Client: A lone phenylalanine sits on a helix at this site, with loops nearby. The target is zebrafish serine peptidase inhibitor, Kazal type 2, tandem duplicate 5.

Its sequence is: MLAQIVLLLCLSVMATADDDCPLVPNCSRYHLPYCTKEHMPVCGTDGITYANECDLCAKMFEEKRNIILISKRGEC

The starting nanobody, numbered sequentially along its chain, is: EVQLVESGGGLVQAGGSLRLFCAASGFTLSEYHMAWLRQAPGKRREWVALIYTNGLAFYADSVKDRFTISRDNAKNTVSLQMNSLKPEDTAIYFCARLESNGPSLWGQGTQVTVSS

Predicted structure:
Amino acid sequence: MLAQIVLLLCLSVMATADDDCPLVPNCSRYHLPYCTKEHMPVCGTDGITYANECDLCAKMFEEKRNIILISKRGEC
Amino acid sequence: EVQLVESGGGLVQAGGSLRLFCAASGFTLSEYHMAWLRQAPGKRREWVALIYTNGLAFYADSVKDRFTISRDNAKNTVSLQMNSLKPEDTAIYFCARLESNGPSLWGQGTQVTVSS
């Protein structure tokens, strides 16, 4: 109950609050770290523009340090 | 009824270990990416660990090498092994089912308190 309230509050105030609730990249659909040259930019929660979702996933895969989600589709 | 129920939280001394469990009912856990998130008092929510359906897992830098997320599809559960616990790990821990736009289902949470 309390946990769901906290997450719902995040979703309900994302337009007016601090951070947007990020999208979760589907990293399991790729053969990481190998990516095609698909151009579908995403902005990572690390503030970096990736050429596509696979490139974001490849960064997480190779560095294995911090979770990086998608703050928005398109360039930062 | 579709739900997630977290368990295994409690009070532990710094340096200790805990294992959290997340039991899914009403849906097949193996079809979904899963995550653990946490929220400490006065802090923003934090992603802790993420596991994909194929077993690929990622961690927040603050917990890497200390925490391990695992799934047991036969038991329809996800777990979080937490080692070398620190007081800053004190939080309510939430298990979440993930879809493309983020958590689609989560539980009530389980409290973890790490005393110094």
């Amino acid at each position: 109950m309390l946990a769901q309230i906290v997450l719902l509050l995040c979703l309900s105030v994302m337009a007016t609050a601090d951070d947007d609730c990020p999208l979760v990249p589907n990293c399991s659909r790729y053969h990481l770290p190998y990516c095609t040259k698909e151009h579908m930019p995403v902005c990572g929660t690390d503030g970096i523009t990736y050429a596509n979702e696979c490139d974001l996933c490849a960064k997480m895969f190779e560095e294995k340090r911090n979770i990086i989600l998608i703050s928005k589709r398109g360039e930062c | 009824e579709v739900q997630l129920v977290e368990s295994g939280g409690g009070l532990v001394q710094a340096g200790g270990s805990l294992r959290l469990f997340c039991a899914a009912s009403g849906f097949t856990l193996s079809e979904y990416h899963m995550a653990w998130l946490r929220q400490a008092p006065g802090k923003r929510r934090e992603w802790v660990a993420l596991i994909y359906t194929n077993g690929l897992a990622f961690y927040a830098d603050s917990v890497k090498d200390r925490f391990t997320i695992s799934r047991d599809n036969a038991k329809n559960t996800v777990s979080l092994q937490m080692n070398s616990l620190k007081p800053e790990d004190t939080a309510i821990y939430f298990c979440a089912r993930l879809e493309s736009n983020g958590p689609s289902l989560w539980g009530q949470g389980t409290q973890v308190t790490v005393s110094s």

How do they meet?

Consultant: Every structure and outcome here is computed, with nothing measured. The binder's CDR2 lies against target P25 to S28, M60, I67 and that phenylalanine, F61. CDR3 meets target V24, and H33 in CDR1 hydrogen-bonds to target N26.

Client: Would a mutant with Y to N at position 52 and G to S at position 102 bind less well than the start?

Consultant: Yes, far less well, by prediction. In CDR2, Y52 hydrogen-bonds to the backbone of target P25 and rests against N26, C27 and S28, while G102 in CDR3 only grazes target P22 and V24. The mutant cannot be placed reliably, so the start remains the working design.

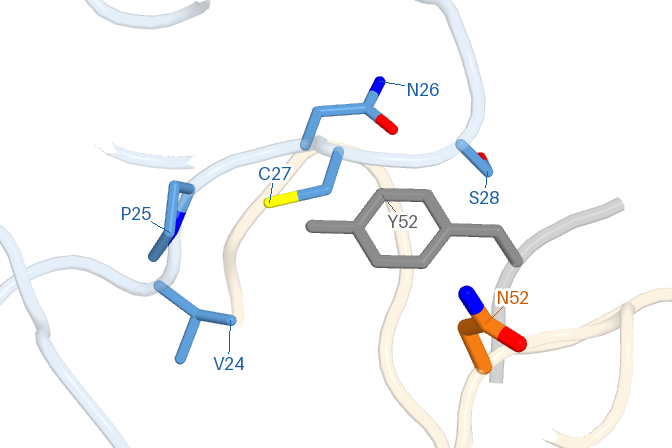
Y to N at position 52 near target V24 to S28, with the old side chain gray, the new one orange and the target blue. The close-ups each come from a single predicted structure, whose polar contacts are dashed; some don't hold up in repeat predictions, and the text doesn't count them.

Client: Say whether Y to W at position 52, with S to A at position 100, raises binding.

Consultant: It doesn't; it lowers predicted binding. W52 keeps tyrosine's contacts, and A100 in CDR3 keeps the backbone bond to target V24. Binder L56 loses target C27, possibly because of the bulkier ring nearby, but the contacts give no clear cause.

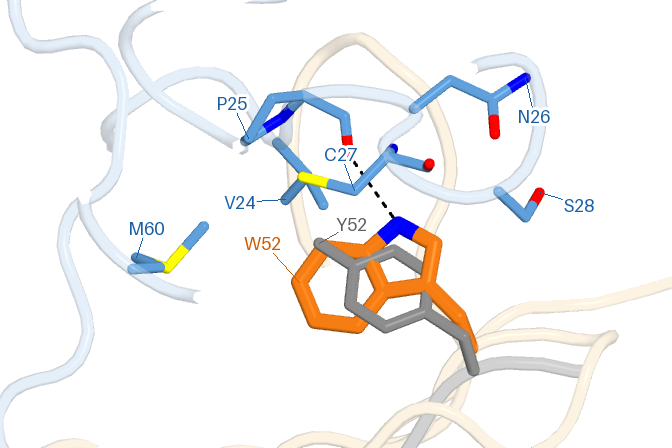
Y to W at position 52, with target V24 to S28 and M60.

Client: Is the binder improved by P to R at position 103?

Consultant: It appears not; modelled binding worsens. This CDR3 proline has no lasting contact, and arginine merely brushes target L9 and C10. The binder shifts and S100 loses its bond to target V24, so the cost may lie in the loop's placement.

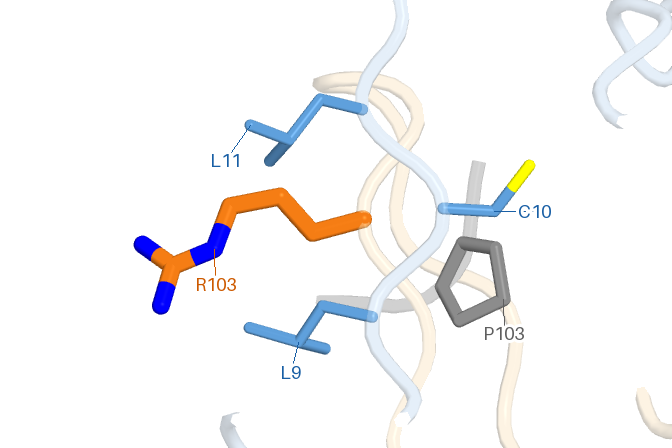
P to R at position 103, with target L9, C10 and L11.

Client: Does L to R at position 56, with S to D at position 100, enhance affinity?

Consultant: No, predicted affinity is diminished. L56 in CDR2 touches target C27 and F61, whereas arginine keeps only F61, adding a bond to its backbone. D100 loses the bond to target V24, and the shifted binder's Y52 and N54 leave target S28. Either mutation could be responsible.

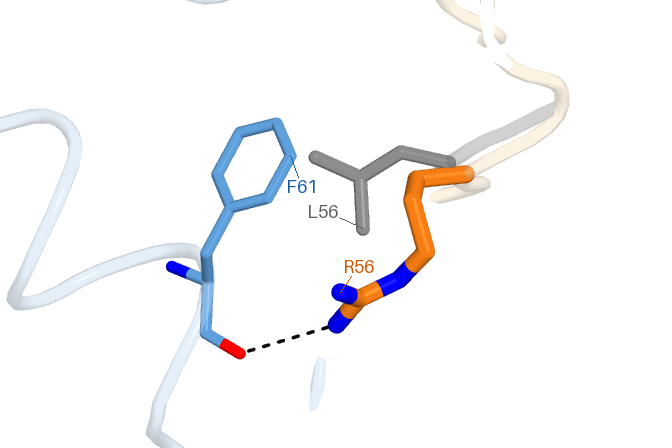
L to R at position 56 beside target F61, with the old binder laid onto the new pose.

Client: Is binding lost with Y to R at position 52?

Consultant: Yes, computed binding declines sharply, and no dependable pose emerges. A flexible, charged side chain probably cannot replace a flat ring and hydroxyl fitted against target P25 to S28.

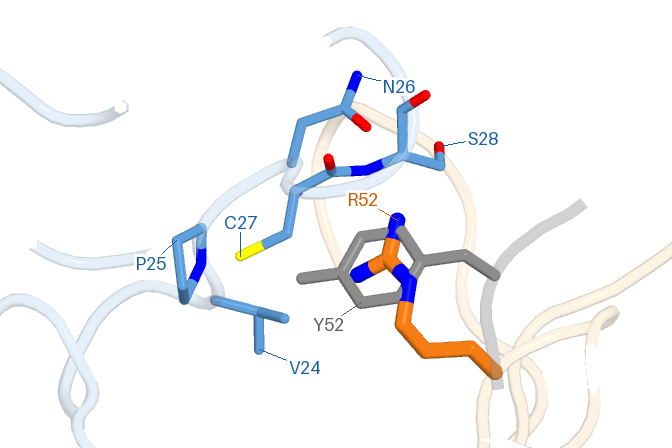
Y to R at position 52, with target V24 to S28.

Client: Would L to V at position 56, with Y to V at position 59, bind less well?

Consultant: Yes, it is expected to. The shorter V56 no longer holds target C27 or F61. Also in CDR2, Y59 has a backbone bond to target I67, which fades to a glancing contact with valine. Both losses may matter.

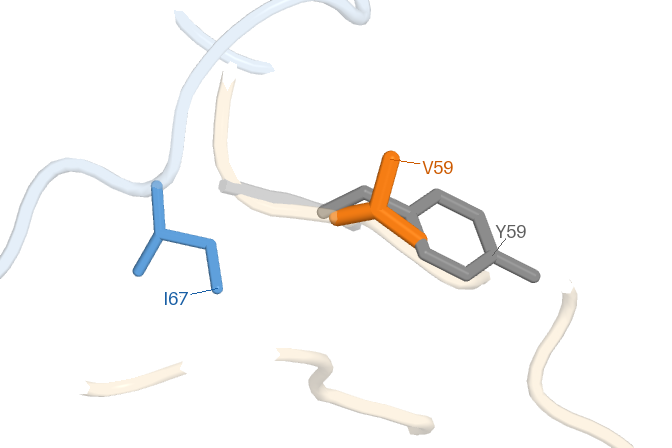
Y to V at position 59, with target I67.

Client: Say whether Y to N at position 52 raises binding on its own.

Consultant: It doesn't; it greatly lowers predicted binding and leaves the pose unresolved, even without the mutation at 102. Asparagine can hydrogen-bond, but presumably lacks the reach and surface to cover target P25 to S28.

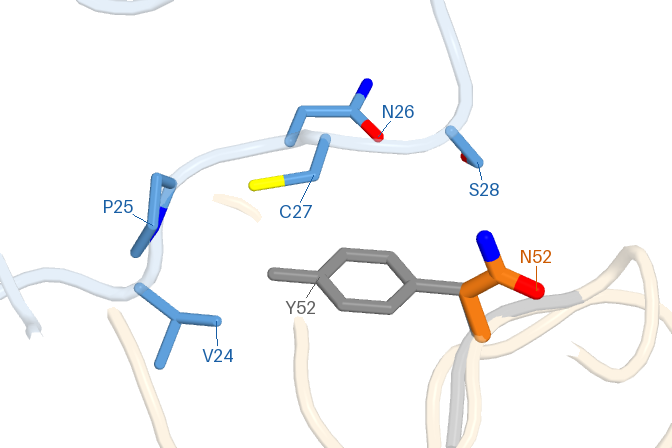
Y to N at position 52, laid onto the earlier pose beside target V24 to S28.

Client: Is the binder improved by L to F at position 56?

Consultant: It appears not; predicted binding stays about the same, and the mutation is not kept. Phenylalanine holds target F61 but loses C27, while a shift brings binder F58 onto target R65 and I67. The gains and losses may cancel.

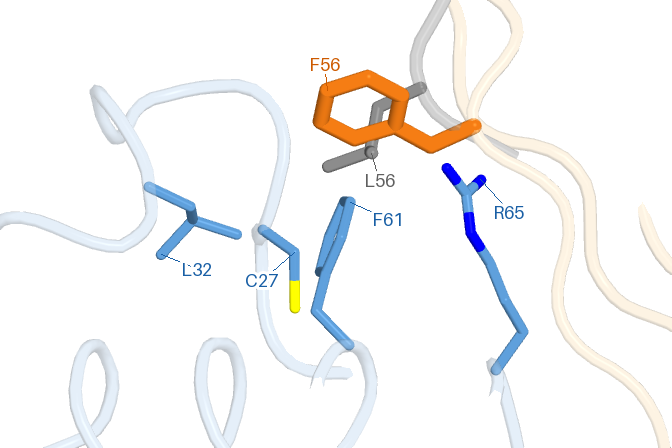
L to F at position 56, with target C27, L32, F61 and R65.

Client: Does S to N at position 100, with N to G at position 101, enhance affinity?

Consultant: Yes, predicted affinity is enhanced, and this mutant becomes the working design. The backbone bond to target V24 passes from binder position 100 to 101, where the asparagine just skims target P22 and L23. The binder resettles, bringing W47 and L50 onto target V24, and L50 onto I67. Glycine's flexibility may allow this, though neither mutation is tested alone.

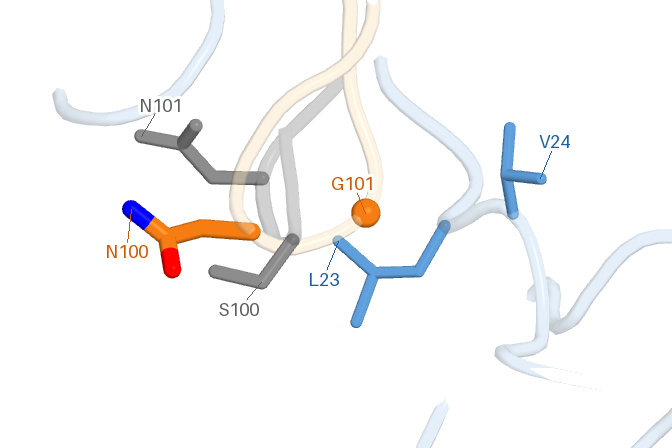
S to N at position 100 and N to G at position 101 beside target L23 and V24, with the old binder laid onto the new pose.

Client: Is binding lost with Y to G at position 52?

Consultant: Yes, predicted binding declines steeply, with no trustworthy pose. Glycine removes both the ring that covers target P25 to S28 and its hydrogen-bonding hydroxyl.

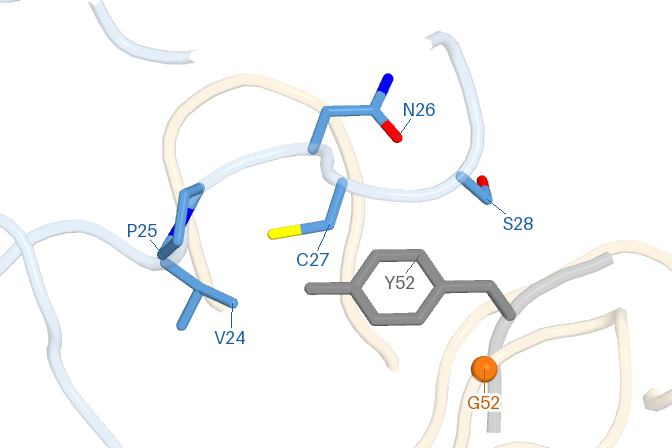
Y to G at position 52, with target V24 to S28.

Client: Would Y to W at position 52, with G to L at position 101, bind less well?

Consultant: Yes, far less well by prediction, with no settled pose. Leucine may hinder the backbone bond from binder position 101 to target V24, but tryptophan could share the blame.

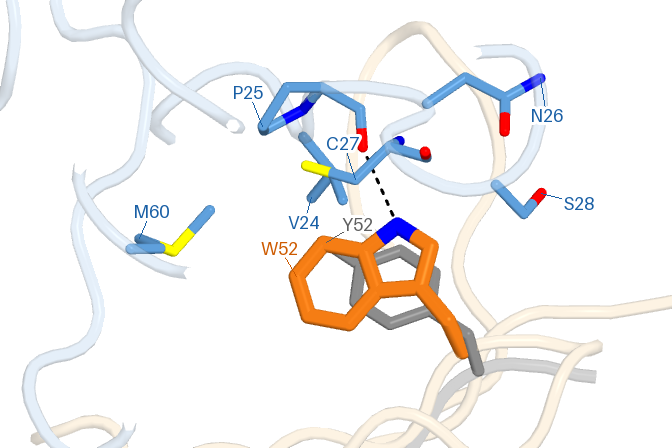
Y to W at position 52, with target V24 to S28 and M60.

Client: Say whether L to A at position 50 raises binding.

Consultant: It doesn't; it lowers modelled binding drastically, and the placement becomes uncertain. L50 in CDR2 bridges target V24 and I67, and alanine is probably too short to span those hydrophobic side chains.

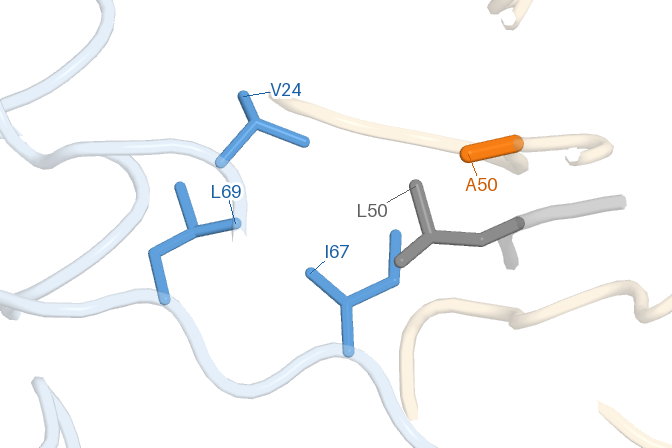
L to A at position 50, with target V24, I67 and L69.

Client: Is the binder improved by L to W at position 56?

Consultant: It appears so, by a large predicted margin, and W56 joins the working design. Tryptophan keeps target C27 and F61 and adds S28 and L32. The pose adjusts, and binder K64 bonds to the backbone of target E63. The broad indole seems to cover a patch that leucine and phenylalanine only partly reach.

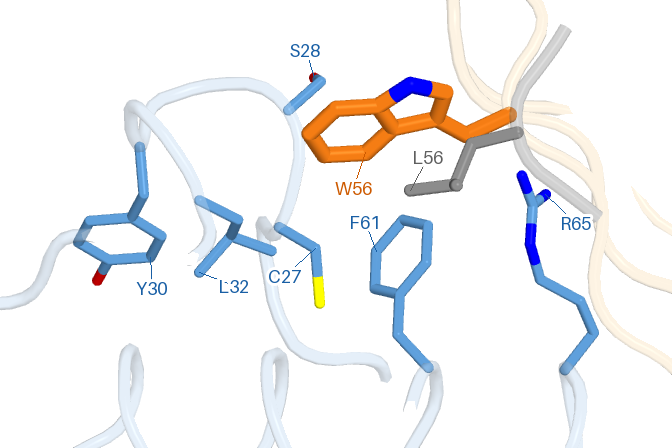
L to W at position 56, with target C27, S28, L32 and F61.

Client: Does F to W at position 58, with P to D at position 103, enhance affinity?

Consultant: No, expected affinity is much diminished, and no reliable pose remains. F58 in CDR2 nestles against target M60, F61 and R65, where a larger ring may not fit. The aspartate's share is unknown.

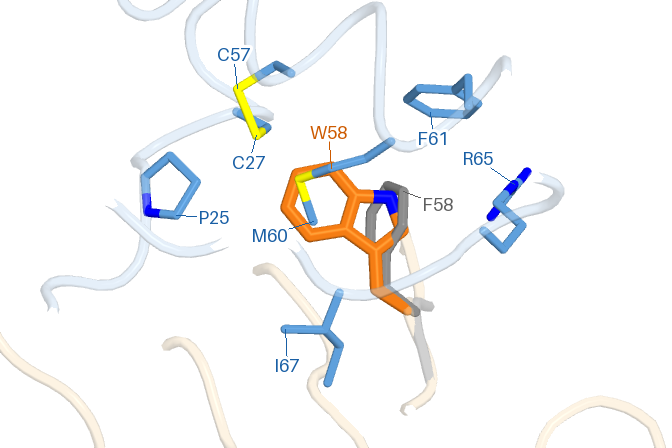
F to W at position 58, laid onto the earlier pose near target M60, F61, R65 and I67.

Client: With W56 present, is binding lost with Y to G at position 52?

Consultant: Yes, computed binding again falls sharply, without a convincing pose. Although binder W56 also touches target C27 and S28, it apparently cannot stand in for the tyrosine.

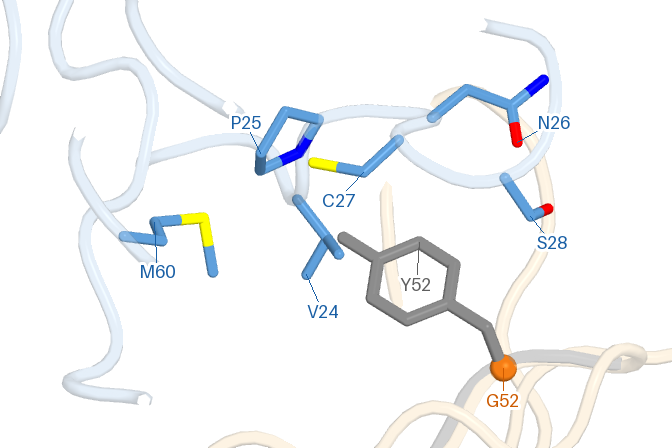
Y to G at position 52, laid onto the earlier pose near target V24 to S28 and M60.

Client: Would G to Q at position 102, with P to V at position 103, bind less well?

Consultant: No, it is predicted to bind better, and both enter the working design. Neither old residue holds the target steadily. Q102 now leans on target L23, while V103 stays free. The new contact may explain the gain, but valine could also help by shaping the loop.

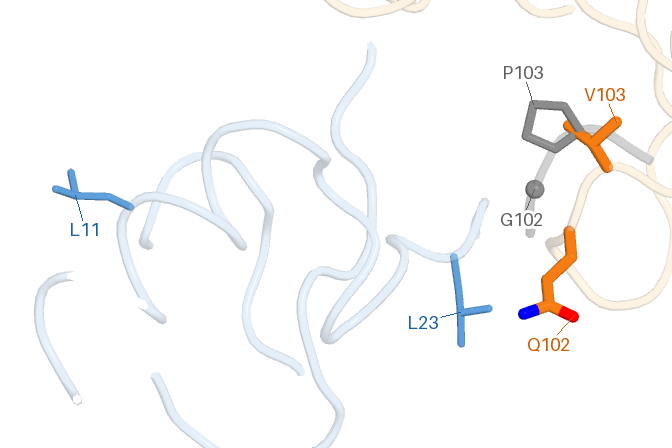
G to Q at position 102 and P to V at position 103, with target L11 and L23.

Client: Say whether Y to L at position 52, with G to F at position 101, raises binding.

Consultant: It doesn't; predicted binding drops far, and the mutant has no clear placement. Leucine lacks the ring and hydroxyl offered to target P25, and phenylalanine may crowd the backbone bond to target V24. Their effects cannot be separated.

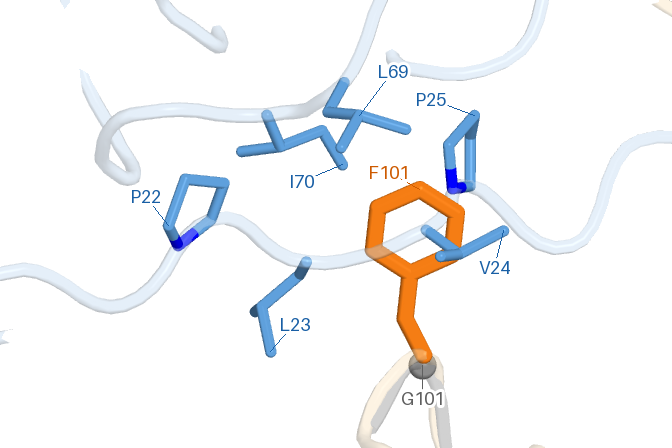
G to F at position 101, laid onto the earlier pose near target P22 to P25, L69 and I70.

Client: Is the binder improved by L to F at position 98 with G to Y at position 101?

Consultant: It appears not; modelled binding worsens. F98 in CDR3 touches target V24 as leucine does. Y101 keeps the backbone bond, adds target L23, P25 and N26, and hydrogen-bonds to E53. These added contacts leave the decline unexplained.

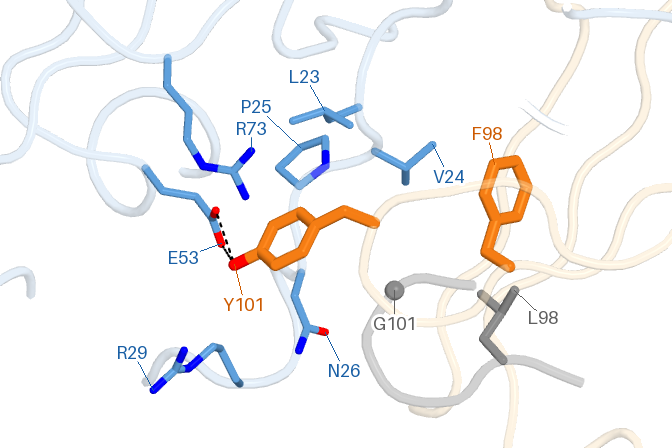
L to F at position 98 and G to Y at position 101, with target L23 to N26 and E53.

Client: Does L to I at position 98 enhance affinity?

Consultant: No, predicted affinity is comparable. These similarly sized hydrophobic side chains both rest on target V24, and the working design keeps leucine.

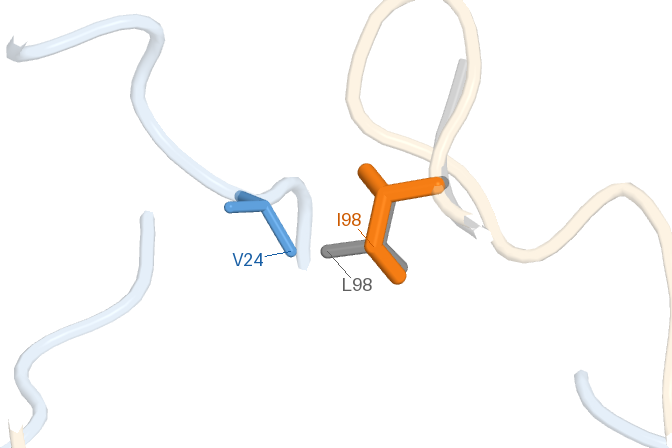
L to I at position 98 beside target V24, with the old binder laid onto the new pose.

Client: Which design comes out best?

Consultant: The one with W56, N100, G101, Q102 and V103, predicted to bind far better than the start, with a confidently modelled interface.

Its sequence is: EVQLVESGGGLVQAGGSLRLFCAASGFTLSEYHMAWLRQAPGKRREWVALIYTNGWAFYADSVKDRFTISRDNAKNTVSLQMNSLKPEDTAIYFCARLENGQVSLWGQGTQVTVSS

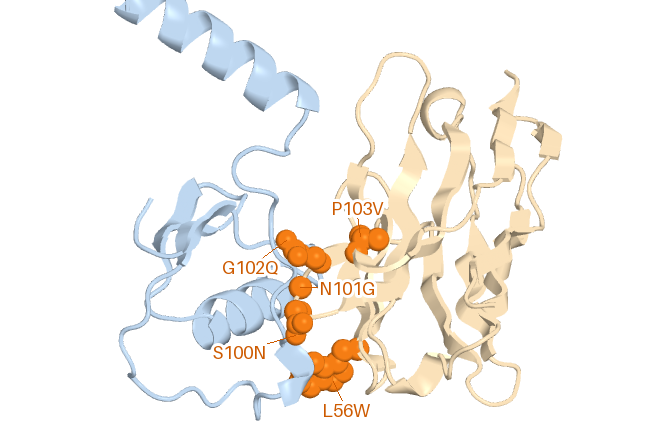
The final complex, with the target pale blue, the binder pale orange and the side chains that differ from the start as orange spheres.

Client: What does this target want from a binder?

Consultant: The predictions favor an aromatic, hydrophobic CDR2: tyrosine at 52 against target P25 to S28, tryptophan at 56 spanning target C27, L32 and F61, phenylalanine at 58 on target M60 and F61, and leucine at 50 between target V24 and I67. In CDR3, they favor leucine or isoleucine at 98, N100 with G101 for the backbone bond to target V24, and Q102 with V103, the glutamine reaching target L23. They disfavor replacing binder Y52, shrinking L50 or putting arginine at 103. Bulky residues at 101 also fare poorly, though always alongside another mutation.